The binder covered a largely hydrophobic stretch of strands on a nuclear transport factor 2 family protein from Actinomycetes. Everything said here about structure and binding was computed, with nothing measured.

The target sequence was: MPVPPTPADDFAAYLRSYTEESLDHRTSLEDVWDRYHLPDSDHTVNRRHRDRAASLNHLADWRADRSPYELQVHEVVADGRRAAARYTVSRTLLLQVRYNTEVAIFADIGDDGRIASTVSTARMTYGWGQPGDDTPEDDGRPANAGAAPREVDAAVYLTDFARLSSDPSAPLEESYDQYHAPNTVQYINGTAMRRQDVLQALAESRRKGTAYDLSFHSSVSQGLRFAARYTMAPAQGPRGVGDLEVFAFGQFAEDGRVSRLRSVMQTASGYWPA

The starting binder was: MKGFKSEEDLEKFVDEEFGLDIKTKKPSKYENAPEPKEQLKRLEKKLAKRGVTLEEFDKILEEYFK

Co-folded model of the target and the binder:
């Protein structure tokens, strides 16, 4: 008896087929867009709304193919009505240099399987060699098997840890260890941060009196795996300046502590000056 | 190396243009890159001021990593 596809399998298939059809010059971009998205679908990219016309213009630029591409879907978390994914499209800039667009996306899926809305962010980086030469950022380190009996909730984790981190009376090491498994490595924009790295950053933040307010937006859970989207806004200074938009992908261990966390993070002004 | 005074000059150029630490092969900054077409045009113009084509630059990078 064949195993039915999971919601995560369905969203990964969407990413692959939508990409293939969008880049296939034999198809109408309008027909491709409308096949995958509801007529009134709502889209936000890098904190800005993008209407259908703008989306089609972006697809047209992307379709204007000058080089081979590779799509790597790193992770998908989905529950049947909502999905989140992190994926990278790599293209050749030069023979020795590739251009990577890492996308984190949250999608609401309509009753007929077409996309009702998306919120996404993209960060662009460079790498060496041709598409497919690099080891995937997700090196396949297995998540902990089996569900723990503890109740887990990404919103609670994020809001509680942010509160404890900002509380100068809370011991940092104990607070960190309350929420994170001992061997957890966090990745922020691909940079590995081990326990000591995070503790050093938090201690520095406390010494400087730096504070952020966390605004939780949404999450998707699939067993112990989660994806979450939130904003970290500086508590001081002009409103809207210095906000950090975060798309996090993680997993809880059997004991309810986070054992894996990868984030795509951007400021309102972006991380790449011209 | 054609168009570059030293390995340090090349390393600085790569860091400024791509946000890459060429020695570690990791990002040196976490800002978004320009679109590829725009980046290539800017890069070609900057390399031309050094008397270097895109193809030559690509070979310079290849030699650096060997």
């Amino acid at each position: 008896m064949p195993v039915p596809p999971t919601p995560a399998d369905d969203f990964a298939a969407y990413l692959r087929s939508y990409t293939e059809e969008s880049l296939d010059h034999r198809t109408s971009l309008e027909d491709v867009w409308d096949r995958y998205h509801l007529p009134d679908s709502d889209h936000t990219v890098n904190r800005r709304h993008r209407d259908r016309a703008a989306s089609l213009n972006h697809l047209a630029d992307w379709r204007a193919d000058r080089s081979p591409y590779e799509l790597q879907v790193h992770e998908v978390v989905a529950d049947g009505r909502r999905a989140a994914a992190r994926y990278t499209v790599s293209r050749t800039l030069l023979l020795q240099v590739r251009y990577n667009t890492e996308v984190a996306i949250f999608a609401d899926i309509g009753d007929d399987g077409r996309i009702a809305s998306t919120v996404s962010t993209a960060r662009m980086t460079y790498g060496w060699g041709q598409p497919g030469d690099d080891t995937p950022e997700d090196d396949g380190r297995p998540a902990n098997a089996g569900a723990a009996p503890r109740e887990v909730d990404a919103a609670v984790y994020l809001t509680d840890f942010a509160r404890l981190s900002s509380d100068p009376s809370a011991p940092l090491e104990e607070s960190y260890d309350q929420y994170h498994a001992p061997n957890t490595v966090q990745y922020i924009n691909g940079t590995a941060m081990r326990r000591q790295d995070v503790l050093q950053a938090l201690a520095e933040s406390r010494r400087k009196g730096t504070a952020y307010d966390l605004s939780f937006h949404s999450s998707v859970s699939q067993g112990l795996r989660f994806a979450a989207r939130y904003t970290m806004a500086p508590a001081q200074g002009p409103r809207g300046v210095g906000d950090l938009e975060v798309f996090a992908f993680g997993q809880f261990a059997e004991d309810g502590r986070v054992s894996r966390l990868r984030s795509v993070m951007q400021t309102a002004s972006g991380y790449w000056p011209a | 190396m054609k168009g570059f005074k030293s390995e340090e000059d090349l390393e600085k150029f790569v860091d400024e243009e791509f946000g890459l630490d060429i020695k570690t092969k990791k990002p040196s900054k976490y800002e978004n890159a320009p679109e590829p077409k725009e980046q290539l045009k800017r890069l070609e113009k900057k390399l031309a001021k050094r008397g270097v084509t895109l193809e030559e630059f690509d070979k310079i990078l290849e030699e650096y990593f060997k």

One patch of the target ran from L93 to Y99, and another included M124, Y126 and W128. The binder's helices met them with side chains such as F18, L40 and F57, while its long loop lay along M124 to W128. Throughout, numbers above 66 belong to the target, and lower ones to the binder unless stated. Each design was compared with the template, the best binder up to that point.

## Design 1

For E31->N, predicted affinity improved. The loop glutamate had only grazed M124 and W272, whereas the shorter, neutral asparagine packed against W272. K25 left W128, but the backbones of D21 and S28 gained hydrogen bonds to W128 and Y126, suggesting a better-seated loop. This became the template.

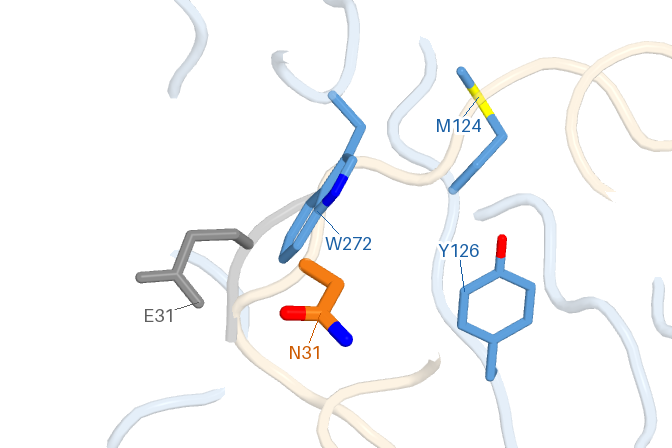
E31->N near target M124, Y126 and W272, with the old side chain gray, the new one orange and target residues blue. Here and below, any dashes link polar atoms that lie close in one sampled model; a bond that most other predictions lack is treated as absent in the text.

## Design 2

Applied to the template, A33->V/P36->Q/F57->L was predicted to harm binding. Loop residue V33 added contact with T125, and Q36 in helix 2 made a backbone hydrogen bond to Y99. However, the smaller L57 in helix 3 scarcely reached L94, and S28 lost its hold on Y126. Those losses may have outweighed the gains.

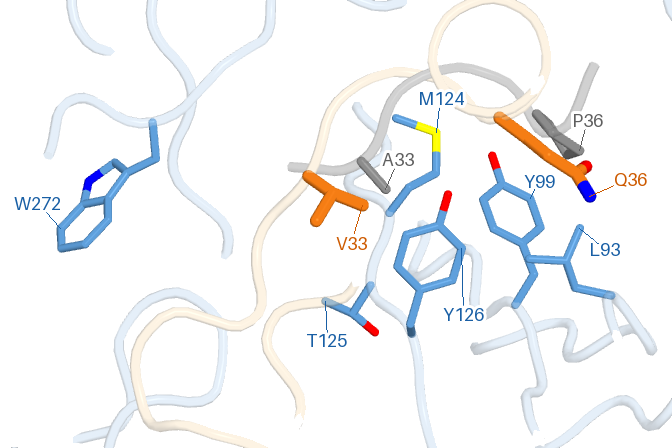
A33->V and P36->Q with target Y99, M124, T125 and Y126.

## Design 3

Following K26->R/A33->S/P34->D, the binder was expected to bind more weakly. Position 26 stayed marginal. A33 had packed on M124 and Y126 and paired with the M124 backbone; serine instead hydrogen-bonded to the G270 backbone. D34 lacked the proline's backbone bond to Y99. The loop had apparently slipped from two anchors.

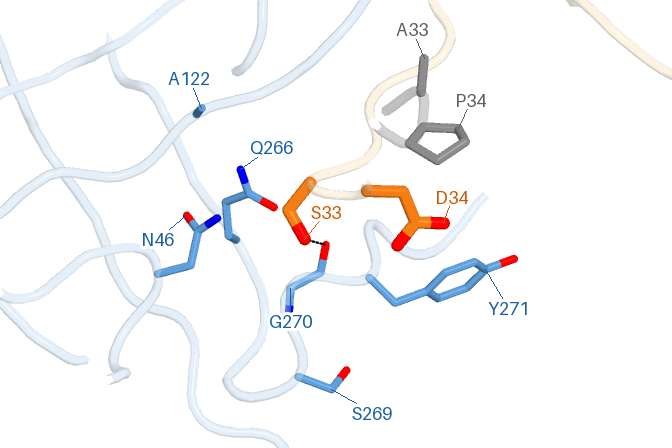
A33->S and P34->D near target Q266, G270 and Y271.

## Design 4

For A33->L/L43->M, computed affinity fell sharply. Position 43 in helix 2 merely brushed L94 either way. L33 packed on T125 and Y126 but lost the backbone pairing with M124, and the D21 and S28 backbone bonds went too. Leucine was probably too bulky for this close approach, though it was not tested alone.

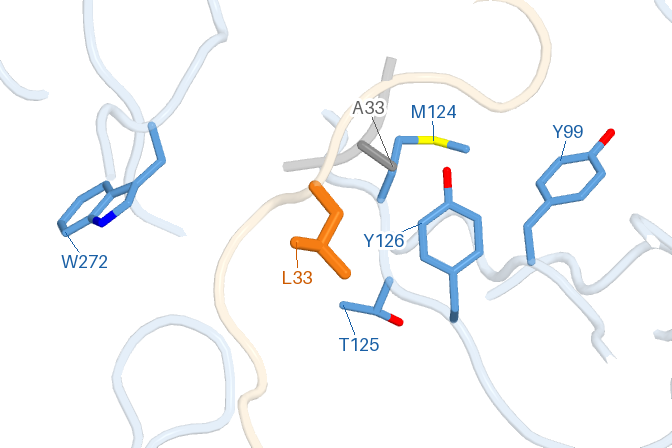
A33->L beside target M124, T125 and Y126.

## Design 5

The mutations V14->L/N32->I/D58->W were predicted to be highly detrimental. L14 in helix 1 still packed on W128. In the loop, I32 traded a hydrogen bond to the G270 backbone for packing on W272. In helix 3, W58 stayed against L94 and L95 but lost the aspartate's bond to the L95 backbone. Extra hydrophobic bulk seemed a poor substitute for these polar contacts.

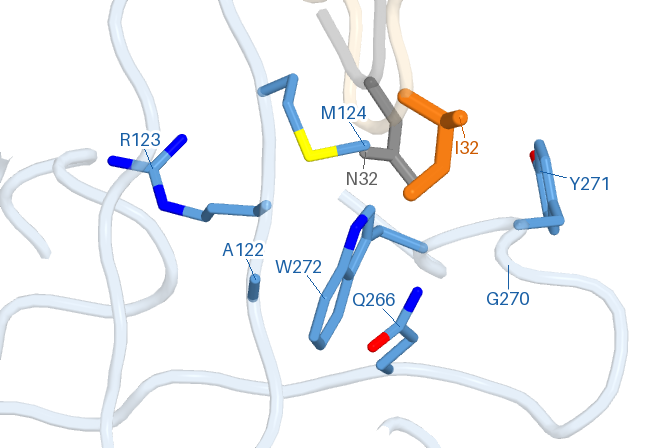
N32->I among target Q266, G270, Y271 and W272.

## Design 6

After Y30->I/E35->R/E63->D, the modelled binder held the target more strongly. Y30 had hardly reached R123, whereas I30 packed on Y126 and hydrogen-bonded to T125 through its backbone. Its neighbour N31 gained contact with N189. R35 only skimmed the target and D63 made no lasting contact, so isoleucine was the likeliest contributor. All three mutations entered the template.

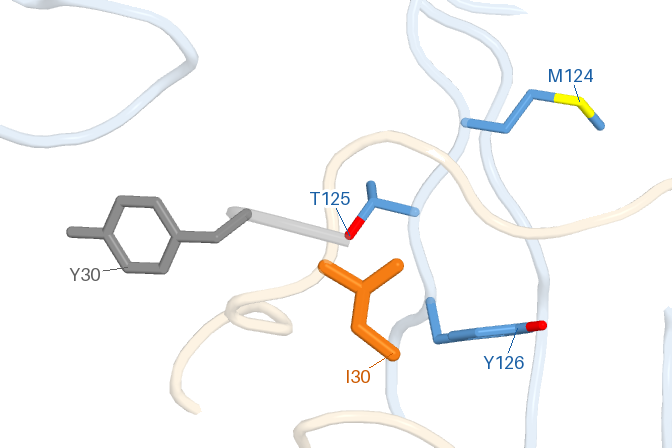
Y30->I alongside target M124, T125 and Y126.

## Design 7

Predicted affinity for I30->F/N31->D/Q39->H was compromised. F30 lost both of the isoleucine's contacts. N31 had hydrogen-bonded to R123, paired with the M124 backbone and packed on N189; aspartate replaced all that with a salt bridge to R123. H39 in helix 2 added a hydrogen bond to Y126, but N32 also lost its pairing with M124. Backbone pairing may have mattered more than the new charge pair.

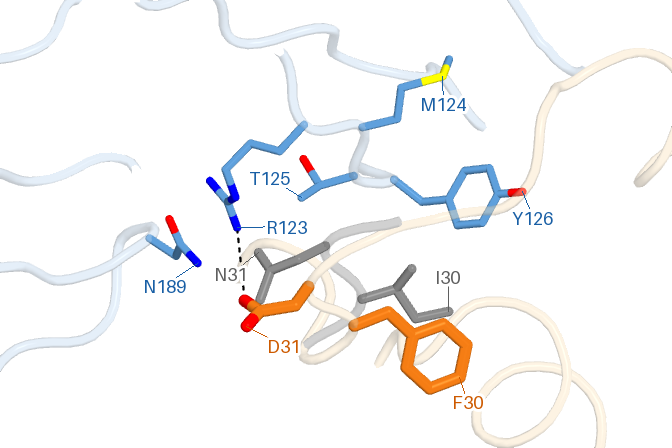
I30->F and N31->D with target R123, M124, T125, Y126 and N189.

## Design 8

On its own, E17->T was computed to be detrimental to binding. Both side chains barely reached Y126 from helix 1, so the contacts offered no explanation. Threonine suits helices less well than glutamate, which could have played a part.

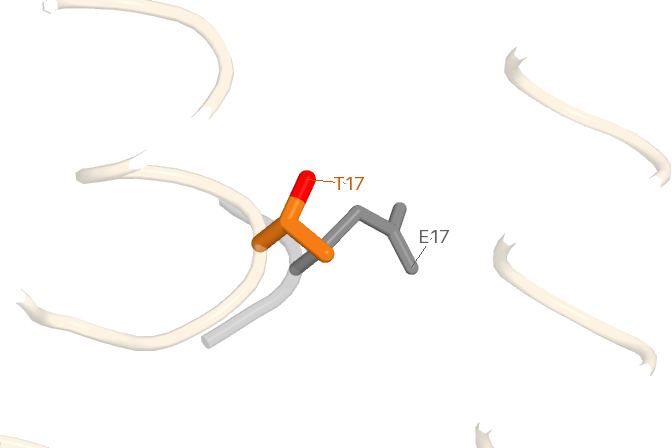
E17->T, with no target residue close enough to be drawn.

## Design 9

With I30->F/N31->D/N32->D, binding was expected to weaken. This time F30 packed on Y126, but it still lacked the backbone bond to T125. D32 kept its pairing with M124 and packed on Y271 and W272. D31 again formed the R123 salt bridge while losing M124 and N189, repeating the exchange seen in design 7.

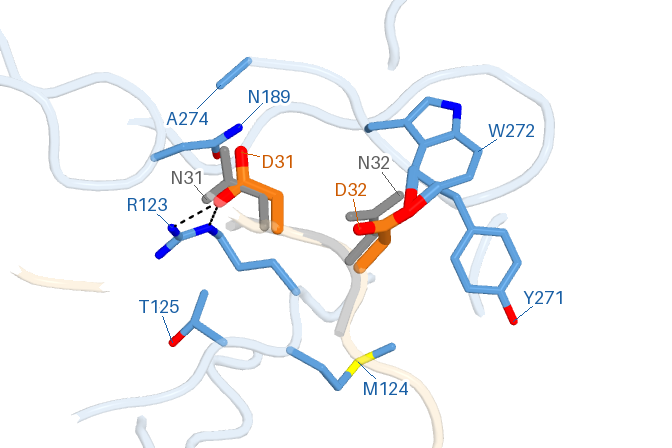
N31->D and N32->D near target R123, M124, Y271 and W272.

## Design 10

For K29->H/F65->L, modelled affinity rose. Loop position 29 made no persistent contact before or after. At the end of helix 3, phenylalanine had packed on W128, while leucine reached both W128 and Q96, perhaps fitting between them more easily. N32 also gained a hydrogen bond to Q266, and the A33 backbone one to Y99. Both mutations were carried into the template.

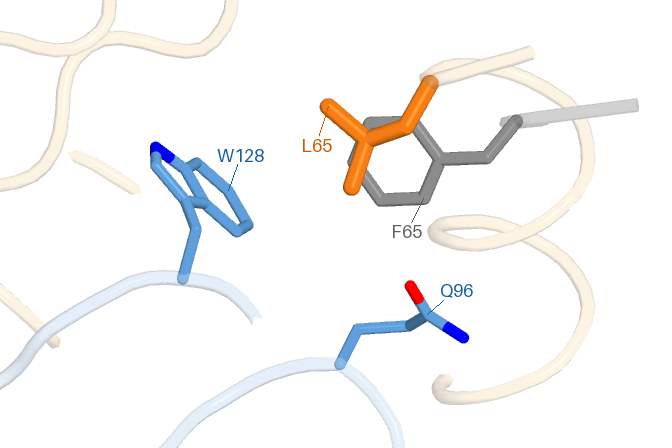
F65->L with target Q96 and W128.

## Design 11

The pair I22->M/L43->I was predicted to be neutral. Methionine packed on W128 from the loop as isoleucine had, and position 43 gave up only a faint contact with L94. Q39 gained a hydrogen bond to Y126, while N32 lost its bond to Q266 and D58 its bond to Q96. The template stayed.

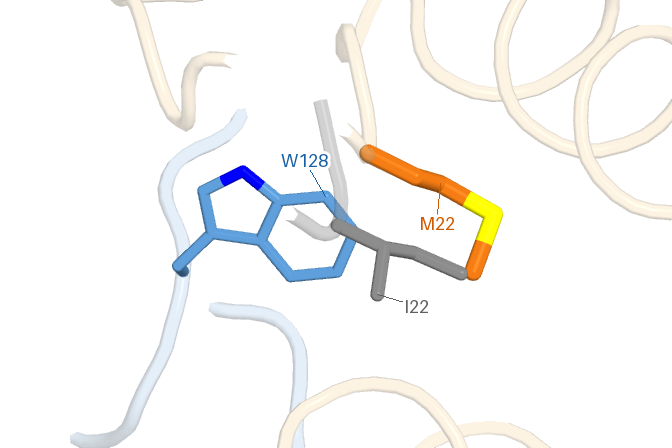
I22->M against target W128.

## Design 12

Following K41->A, the binder was expected to bind about as strongly as before. Neither residue made steady contact with the target from this spot in helix 2, so there was presumably little to lose. The lysine was kept.

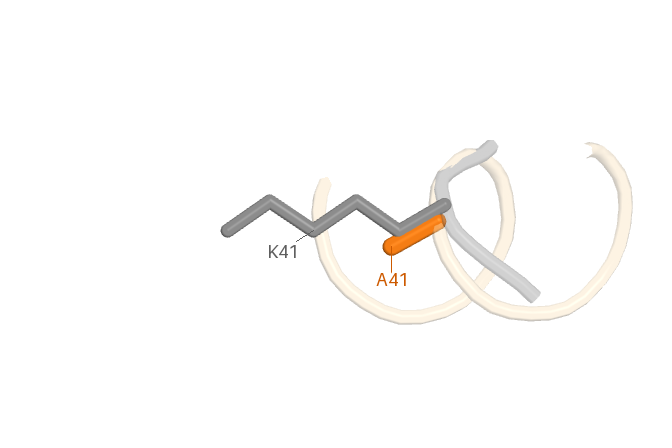
K41->A, with no target residue near enough to show.

## Design 13

For A33->P/R35->D, computed affinity dropped steeply. Position 35 remained at the fringe of Y99. P33 kept the alanine's packing and added T125, but proline has no backbone NH to donate, and the pairing with M124 disappeared. N31 lost M124 and N189, and I30 left Y126, suggesting a disturbance that spread along the loop.

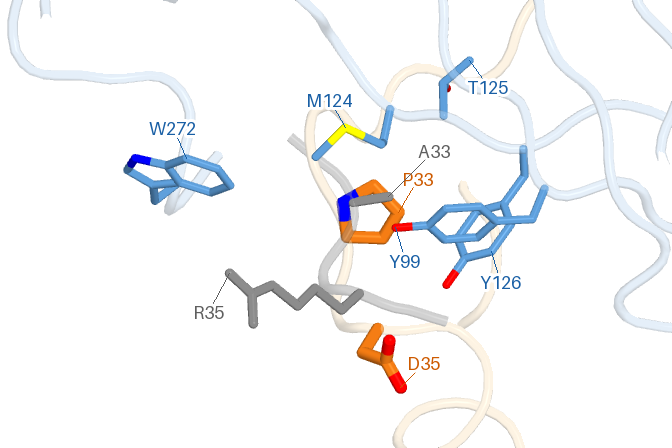
A33->P and R35->D near target Y99, M124, T125 and Y126.

## Design 14

Applied together, E17->T/I22->M made little difference to predicted binding. T17 remained peripheral to Y126, and M22 again packed on W128. Q39 gained a hydrogen bond to Y126 and L43 settled against L94, which might have offset the cost of E17->T seen in design 8. Neither mutation was kept.

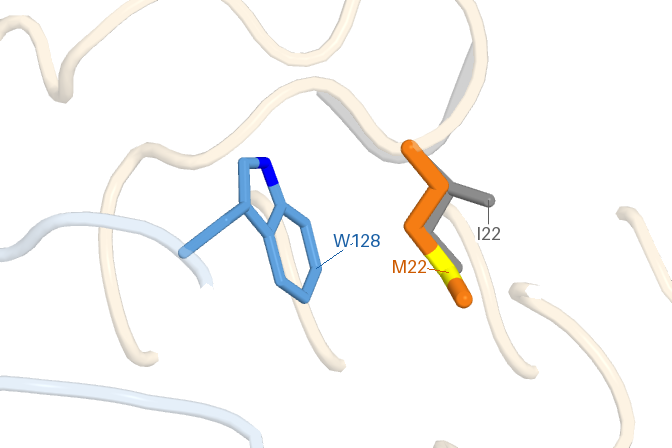
I22->M beside target W128.

## Design 15

After L43->I, modelled binding was about as strong as before, and the template stood. The slight touch on L94 vanished. Elsewhere, K25 gained packing on W128 and Q39 a bond to Y126, while D21 and D58 lost bonds to W128 and Q96. Position 43 appeared to contribute little.

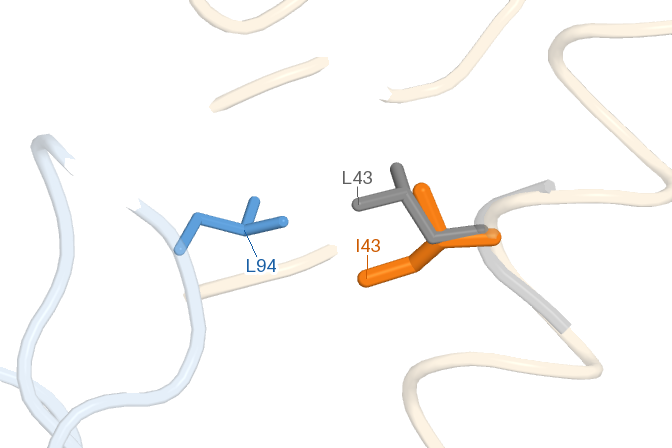
L43->I near target L94.

## Design 16

For N32->Y, predicted affinity was severely compromised. Tyrosine kept the backbone pairing with M124 and packed on M124 and Y271, but gave up the Q266 hydrogen bond and the G270 contact. The backbones on either side also lost bonds, N31 to Q266 and A33 to Y99. The large ring probably disrupted a polar network that asparagine fitted.

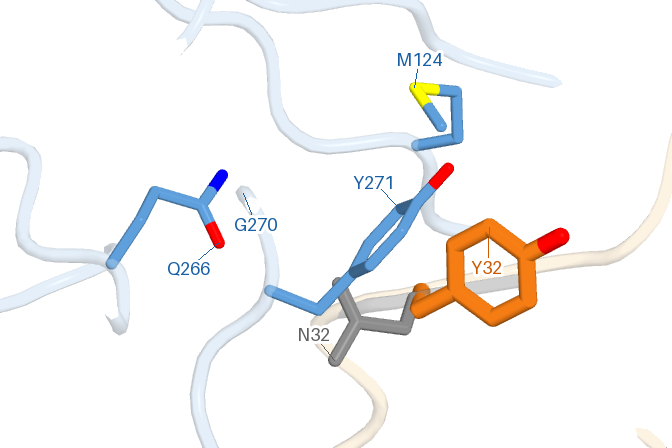
N32->Y among target M124, Q266, G270 and Y271.

## What the target wanted

Design 10 was the best overall, carrying K29->H/Y30->I/E31->N/E35->R/E63->D/F65->L. Its predicted binding was far better than that of the starting binder, and its interface was modelled with confidence.

Its sequence was: MKGFKSEEDLEKFVDEEFGLDIKTKKPSHINNAPRPKEQLKRLEKKLAKRGVTLEEFDKILEDYLK

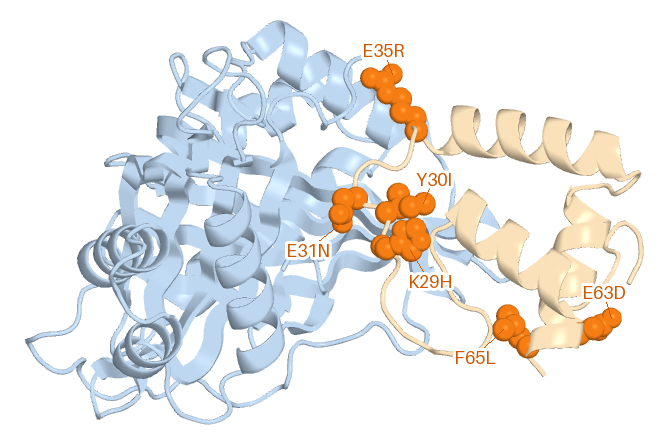
The final complex, with the target pale blue, the binder pale orange and side chains that differ from the start as orange spheres.

The predictions favored a binder loop lying close along the target's R123 to Y126 strand: isoleucine at 30 against Y126, neutral asparagines at 31 and 32 reaching R123 and Q266, and a small alanine at 33, with the last three hydrogen-bonding to the M124 backbone. Every design that replaced A33 or N32 fared worse, although only N32->Y was tested alone.

Around that loop, the favored design placed hydrophobic side chains on the target's exposed rings and leucines: V14, L20, I22 and L65 on W128, F18 on L93, V97 and Y126, and L40 and F57 on L94. D58 supplied a polar anchor to the backbone of L95 and Q96. Positions 41 and 43 tolerated alanine and isoleucine, respectively. The changes to avoid, by these predictions, were bulk at 32 or 33, proline at 33, phenylalanine at 30 together with aspartate at 31, and more generally any new contact gained at the cost of the loop's backbone hydrogen bonds.